# An antibody Fv against a halobacterial output domain

The target was the Halobacterial output domain-containing protein from Haloferacales, possibly a single domain of it.

Target sequence: MKTHTFDWKSGSEPSVAIVTAVADTVDKSPSLLPPLQQYIEVDSIDTLLLDSAENGRVIQLSFTYAKTDVTVTSDGYGVVEYGP

Starting Fv, numbered sequentially along each chain: VH: DVQLQESGPSLVKPSQTLSLTCSVTGDSDPRIDWSWIRKFPGNRLEYMGYVAYVGILKYNPSLKSRISITRDTSKNQYYLDLNSVTTEDTATYYCANRNGDYWGQGTLVTVSA VL: DIVLTQSPATLSVTPGNSVSLSCRASQSVYSRLHWYQQKSHESPRLLIKYASTLESGIPSRFSGSGSGTDFTLSINSVETEDFGMYFCQQSRQSPRTFGGGTKLEIK

In silico complex, binder last:
Amino acid sequence: MKTHTFDWKSGSEPSVAIVTAVADTVDKSPSLLPPLQQYIEVDSIDTLLLDSAENGRVIQLSFTYAKTDVTVTSDGYGVVEYGP
Amino acid sequence: DVQLQESGPSLVKPSQTLSLTCSVTGDSDPRIDWSWIRKFPGNRLEYMGYVAYVGILKYNPSLKSRISITRDTSKNQYYLDLNSVTTEDTATYYCANRNGDYWGQGTLVTVSA
Amino acid sequence: DIVLTQSPATLSVTPGNSVSLSCRASQSVYSRLHWYQQKSHESPRLLIKYASTLESGIPSRFSGSGSGTDFTLSINSVETEDFGMYFCQQSRQSPRTFGGGTKLEIK
């Protein structure tokens, strides 16, 4: 079991931070991961997280991507969990 | 210092594909997202789309059926293909990073018979 | 799409005077509104990011304010190099969109 925490507010859009964190967790280049846009509505997720962070709304999103479990929260952080 | 240069044809016939290259030189962070923007006659700007460094693509929905943005990271080059052009695609085309710090000089592309 | 409406379309000013340029969004963009300058035959230049943050290397006579739907770019004591086009751009929602621009010209 690998667990990787990441910050999605300090850089690019949340979706970019998610792919970066998953790539780091599974020790692969981002180019070797399945395209995130095939699994979730990337534009909608980015807008939702950024709006919620601006509004102070508390939300949490969880989904599976590239055999990892991803959780992101409107406080600007996320967690990637990988492996048995 | 980062420099961007657009290259490609200045004249394209209707129904053909417009293909442009953005070449990036200088000391650049590989974690930068690269975008294409165009300026129509009459000073209207349109954000066409971008490719994130991790491979995420975001296209303007008005262009989604016609646009392709790709890259070759080994050459530090980013590409725009716009299919089935009409005279309404005549514009100056820019490449830029997503946050707008770096812009190419722009290249005028005219679509006419 | 989020529509950005800039006013006035043209603003004539004598150098040394101060001006304000308006950008109104069709729906809230929070603070994700940016300002660009474009002079004749040049590429756009980022001036203000996130409504009010001055980009590195931009003179302090430029400032931005606003949030939600109403935004203002202010130029204190306009200089001759400031004449040109000014665009606002939102990054709250895809597709990113630009305003129609304000032309700042010498009176």

Every structure and effect on binding described here came from computation, not experiment.

## The CDR-H2 loop

With tyrosine in place of VH Lys58, predicted affinity fell sharply from that of the starting design. The lysine had formed salt bridges with target Glu13, Asp43 and Asp46. The variant could not be placed reliably, but a neutral ring would leave that acidic cluster without this counter-charge.

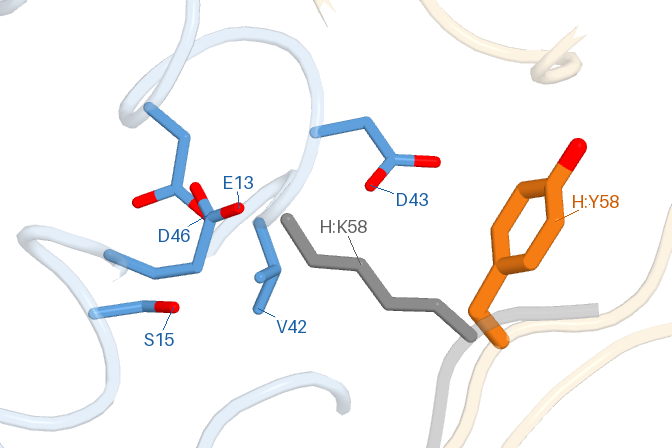
Tyrosine (orange) in place of VH Lys58 (gray), near target Glu13, Asp43 and Asp46 (blue). In every panel, a dashed line is a polar contact in that particular model; the text counts only contacts that most of the models share.

Given arginine in place of VH Lys58, the Fv was predicted to bind far less tightly, again without a dependable pose. Charge alone was apparently insufficient: lysine's compact tip may fit among the three carboxylates better than a broad guanidinium group.

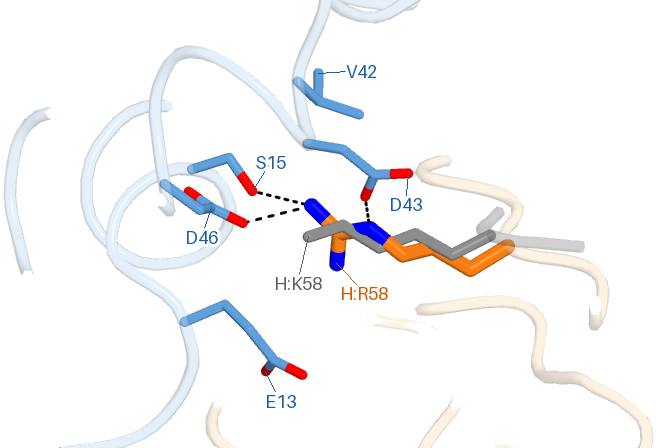
Arginine in place of VH Lys58, near target Glu13, Asp43 and Asp46.

For valine in place of VH Gly55, the computed change in binding was a large decrease. Glycine had only grazed target Gln37, and the variant's position was uncertain, so contacts offered little explanation. The loop may need glycine's backbone freedom to seat VH Val54 and Ile56 against target Val16 and Val19.

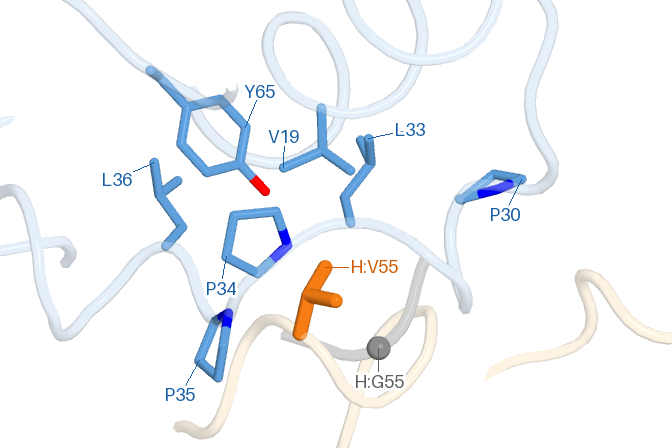
Valine in place of VH Gly55, near target Val19, Pro30 and Leu36.

With aspartate in place of VH Ala52 and proline in place of VH Gly55, predicted affinity diminished. The originals had brushed target Val16 and Gln37, respectively, and no trustworthy pose emerged. Either a charge beside valine or a stiffened backbone could have been responsible.

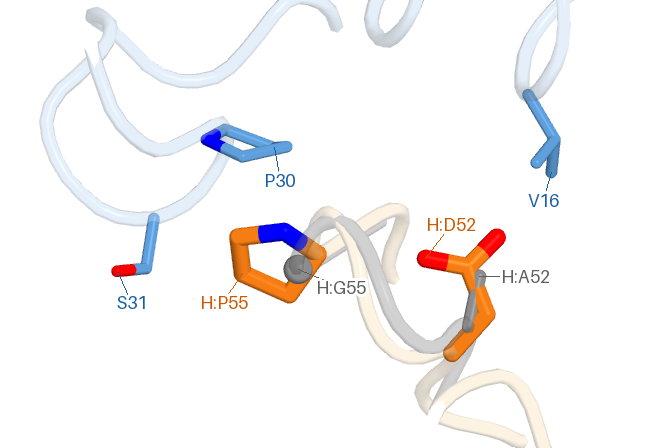
Aspartate in place of VH Ala52 and proline in place of VH Gly55, near target Val16 and Pro30.

## CDR-L1 and the VH loops

The next variant had alanine in place of VH Asp33, glutamine in place of VH Leu57, and serine in place of both VL Tyr30 and VL Arg32. It was predicted to bind much less tightly, and its docking was unresolved. The VH residues had made only marginal contact. VL Tyr30 had lain against target Asp51, Glu54 and Asn55, and VL Arg32 against target Leu50. Serines would cover less of that helix, though no edit was isolated.

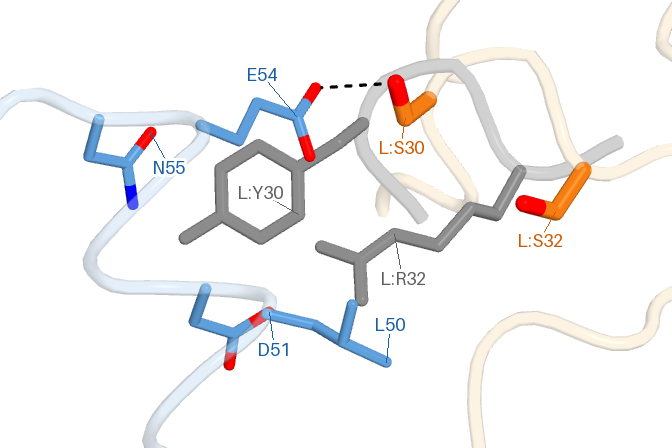
Serine in place of VL Tyr30 and Arg32, near target Leu50, Asp51, Glu54 and Asn55.

For serine in place of both VH Asp33 and VH Ala52, isoleucine in place of VH Leu57, and tyrosine in place of VH Arg98, computed binding decreased. Only the arginine had made substantial contact, including a hydrogen bond to target Ser12. Without a reliable pose or separate tests, the cause remained open.

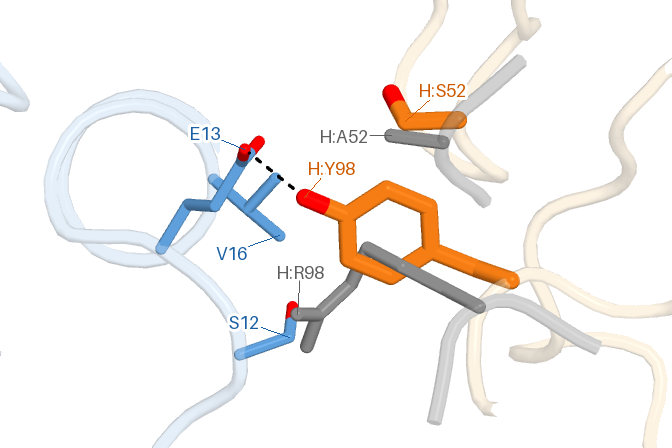
Tyrosine in place of VH Arg98 and serine in place of VH Ala52, near target Ser12, Glu13 and Val16.

With tryptophan in place of VL Arg32, predicted affinity dropped. Arginine had rested on target Leu50, and the variant had no convincing placement. A flexible, positive side chain probably suits this spot, next to target Asp51 and Glu54, better than a rigid ring.

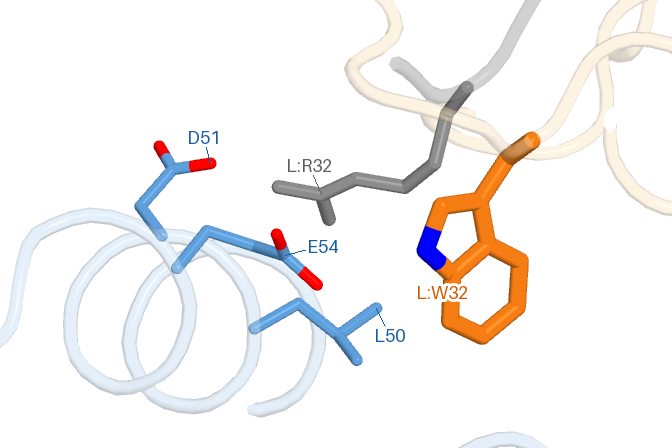
Tryptophan in place of VL Arg32, near target Leu50, Asp51 and Glu54.

Given arginine in place of VL Tyr30, the Fv was expected to bind far less tightly, with its pose in doubt. Tyrosine had both packed along the helix and hydrogen-bonded to target Asn55. Despite the nearby acids, its flat ring and hydroxyl seemed more valuable than added charge.

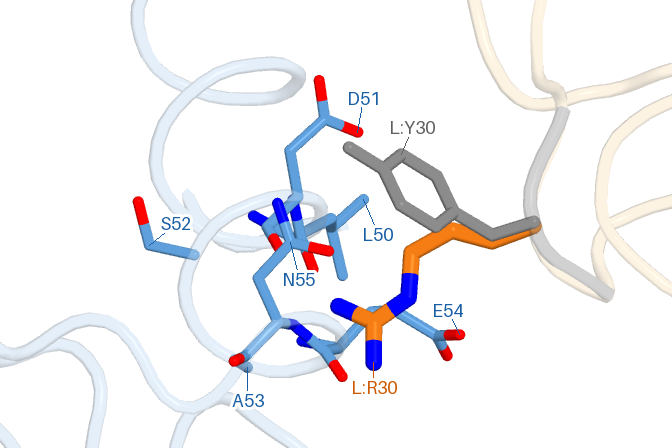
Arginine in place of VL Tyr30, laid onto the earlier design's pose, near target Asp51, Glu54 and Asn55.

## CDR-L3, CDR-L1 and CDR-H2

For lysine in place of VL Gln93, computed binding increased. Glutamine had just reached target Thr47, whereas lysine packed against it. The long aliphatic stem probably helped, and the charge may have suited this acidic face. This variant became the working design.

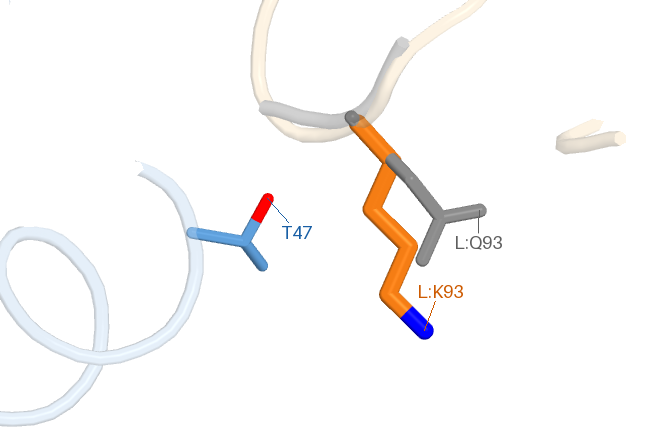
Lysine in place of VL Gln93, beside target Thr47.

With histidine in place of VH Tyr53 and leucine in place of VL Tyr30, predicted affinity declined from the working design. VH Tyr53 had packed on target Val16 and hydrogen-bonded to target Thr20; the shorter histidine only skimmed them. Leucine still met target Asp51 and Glu54 but lost Asn55. Either loss could have mattered.

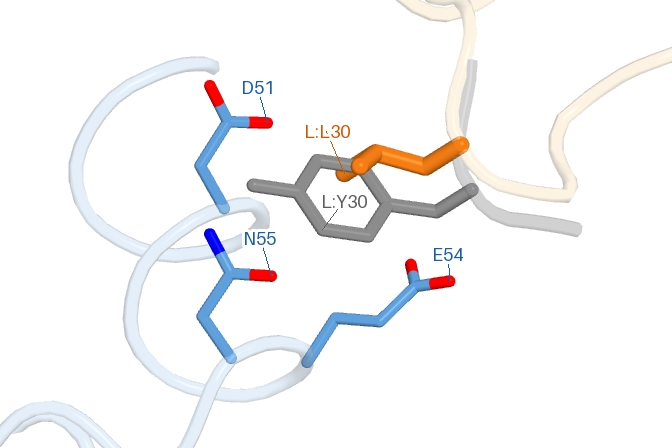
Leucine in place of VL Tyr30, near target Asp51, Glu54 and Asn55.

Given tyrosine in place of VH Leu57 and threonine in place of VL Ser94, the Fv was predicted to bind more tightly. Tyrosine, like leucine, only grazed target Gln37. Threonine hydrogen-bonded to target Asp43, where serine had simply packed, perhaps because its methyl group oriented the hydroxyl. VL Ser31 also gained a hydrogen bond to target Glu54, and VL Arg32 packing against target Asp51. Both edits joined the working design, their contributions unseparated.

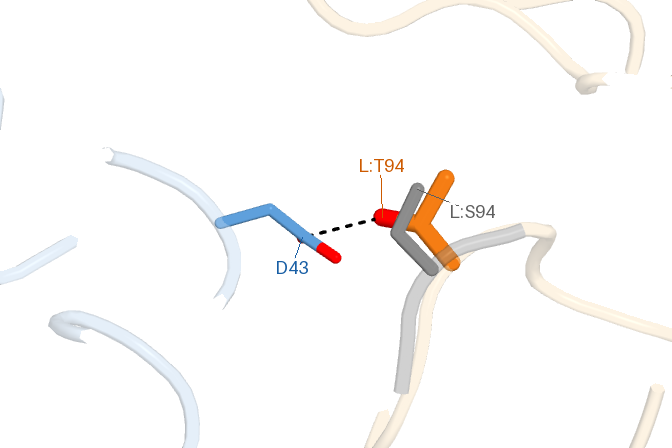
Threonine in place of VL Ser94, beside target Asp43.

## CDR-H1 and the loops around target Glu13 and Asp51

For serine in place of VH Pro30, computed binding was essentially unchanged. Neither residue touched the target consistently, and the working design stayed as it was.

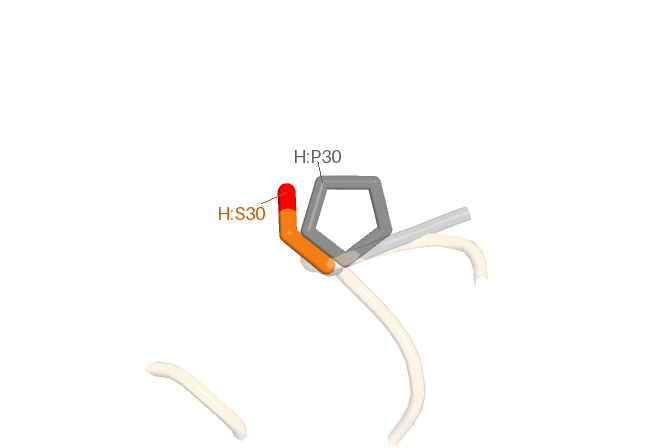
Serine in place of VH Pro30, with no target residue close enough to draw.

With leucine in place of VH Tyr50, alanine in place of VH Tyr53, lysine in place of VL Arg32, and isoleucine in place of VL Thr94, predicted affinity fell steeply. No dependable pose remained. VH Tyr50 had only brushed target Glu13 in the working design, but VL Arg32 now formed salt bridges with target Asp51 and Glu54. Alanine and isoleucine could not supply the side-chain hydrogen bonds to target Thr20 and Asp43, so several causes were plausible.

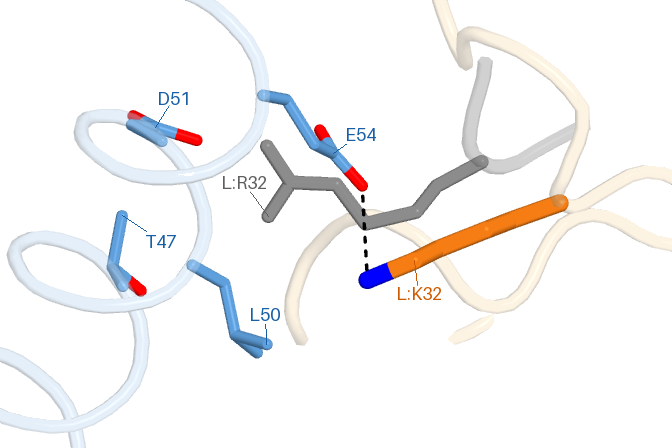
Lysine in place of VL Arg32, near target Leu50, Asp51 and Glu54.

Given threonine in place of VH Ile32, the Fv was expected to bind about as tightly as the working design. The position made no lasting target contact with either residue, and the edit was not kept.

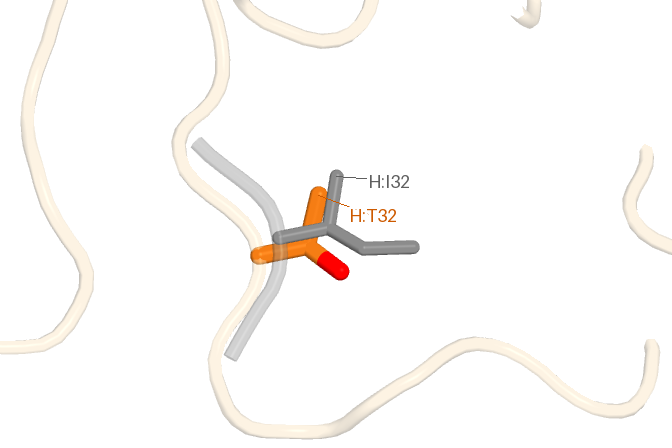
Threonine in place of VH Ile32, with no target residue close enough to draw.

Another variant combined four VH edits: serine in place of Pro30, asparagine in place of Asp33, leucine in place of Arg98, and aspartate in place of Asn99. Computed binding increased. VH Leu98 kept arginine's packing on target Glu13 without the salt bridge it had by then formed, and VH Asp99 gained a hydrogen bond to target Ser12. VH Asn33 lightly touched target Glu13 as well as Val16, where removing a negative charge may have eased repulsion.

Elsewhere, VH Arg31 gained a salt bridge with target Asp24, and VH Tyr50 packed on target Glu13. VH Ser30, which had changed little alone, still made no steady contact. All four edits entered the working design, with none individually credited.

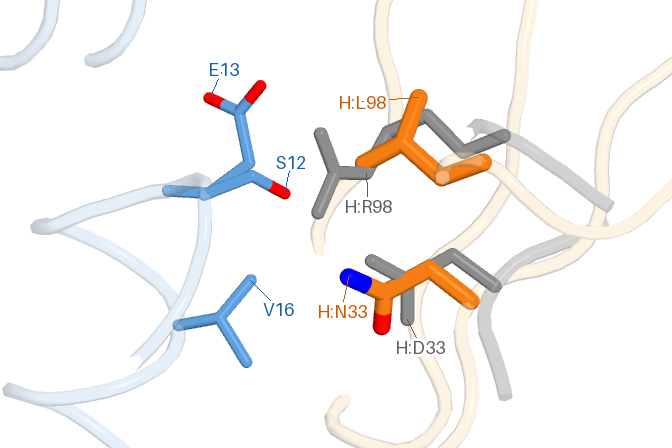
Leucine in place of VH Arg98 and asparagine in place of VH Asp33, near target Ser12, Glu13 and Val16.

With glutamine in place of VH Tyr50 and histidine in place of VL Arg32, predicted affinity diminished greatly. Glutamine traded packing on target Glu13 for a hydrogen bond. Histidine, shorter and mostly neutral, only grazed target Glu54, losing both salt bridges and the packing on target Leu50 and Asp51. The VH Arg31 salt bridge and VH Leu98 packing also vanished. New contacts from VH Gly55 and VL Thr94 apparently did not compensate, though the edits' effects could not be separated.

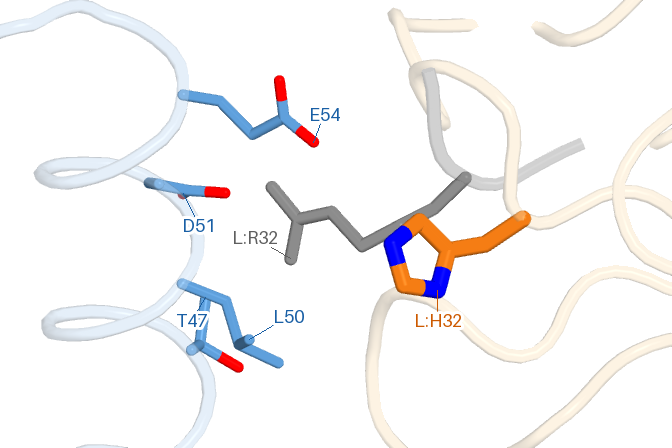
Histidine in place of VL Arg32, near target Leu50, Asp51 and Glu54.

## The whole interface

The best design carried VH Ser30, Asn33, Tyr57, Leu98 and Asp99, with VL Lys93 and Thr94. It was predicted to bind far better than the starting Fv, with moderate confidence in the modelled interface.

Final sequence: VH: DVQLQESGPSLVKPSQTLSLTCSVTGDSDSRINWSWIRKFPGNRLEYMGYVAYVGIYKYNPSLKSRISITRDTSKNQYYLDLNSVTTEDTATYYCANLDGDYWGQGTLVTVSA VL: DIVLTQSPATLSVTPGNSVSLSCRASQSVYSRLHWYQQKSHESPRLLIKYASTLESGIPSRFSGSGSGTDFTLSINSVETEDFGMYFCQQSRKTPRTFGGGTKLEIK

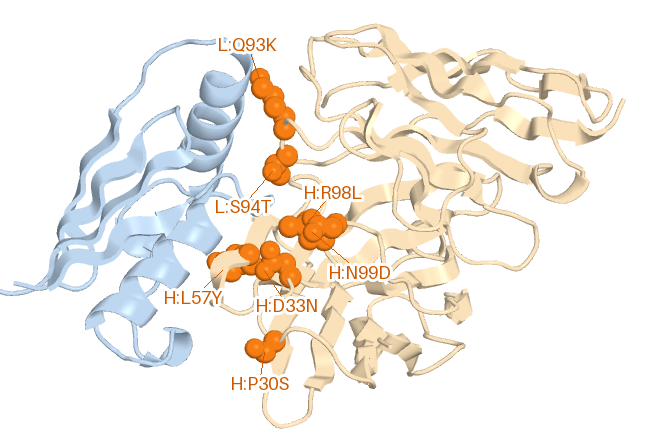
The final complex, with the target pale blue, the Fv pale orange, and side chains that differ from the start as orange spheres.

The predictions favored a nonpolar contact flanked by well-fitted charges. VH Ala52, Val54 and Ile56 covered the patch around target Val16 and Val19, while the hydroxyl of VH Tyr53 reached target Thr20. The acidic cluster of target Glu13, Asp43 and Asp46 called specifically for lysine at VH 58, supported by VL Arg96 and the hydroxyl of VL Thr94. Around target Glu13 and Ser12, the best design used packing from VH Tyr50 and Leu98 and a hydrogen bond from VH Asp99.

Along the target helix from Thr47 to Asn55, the predictions favored tyrosine at VL 30, arginine at VL 32 and lysine at VL 93, with VL Arg92 pairing with target Asp51. They argued against replacing VH Gly55, shortening the contacting tyrosines, or assuming that any positive side chain will suit an acidic surface.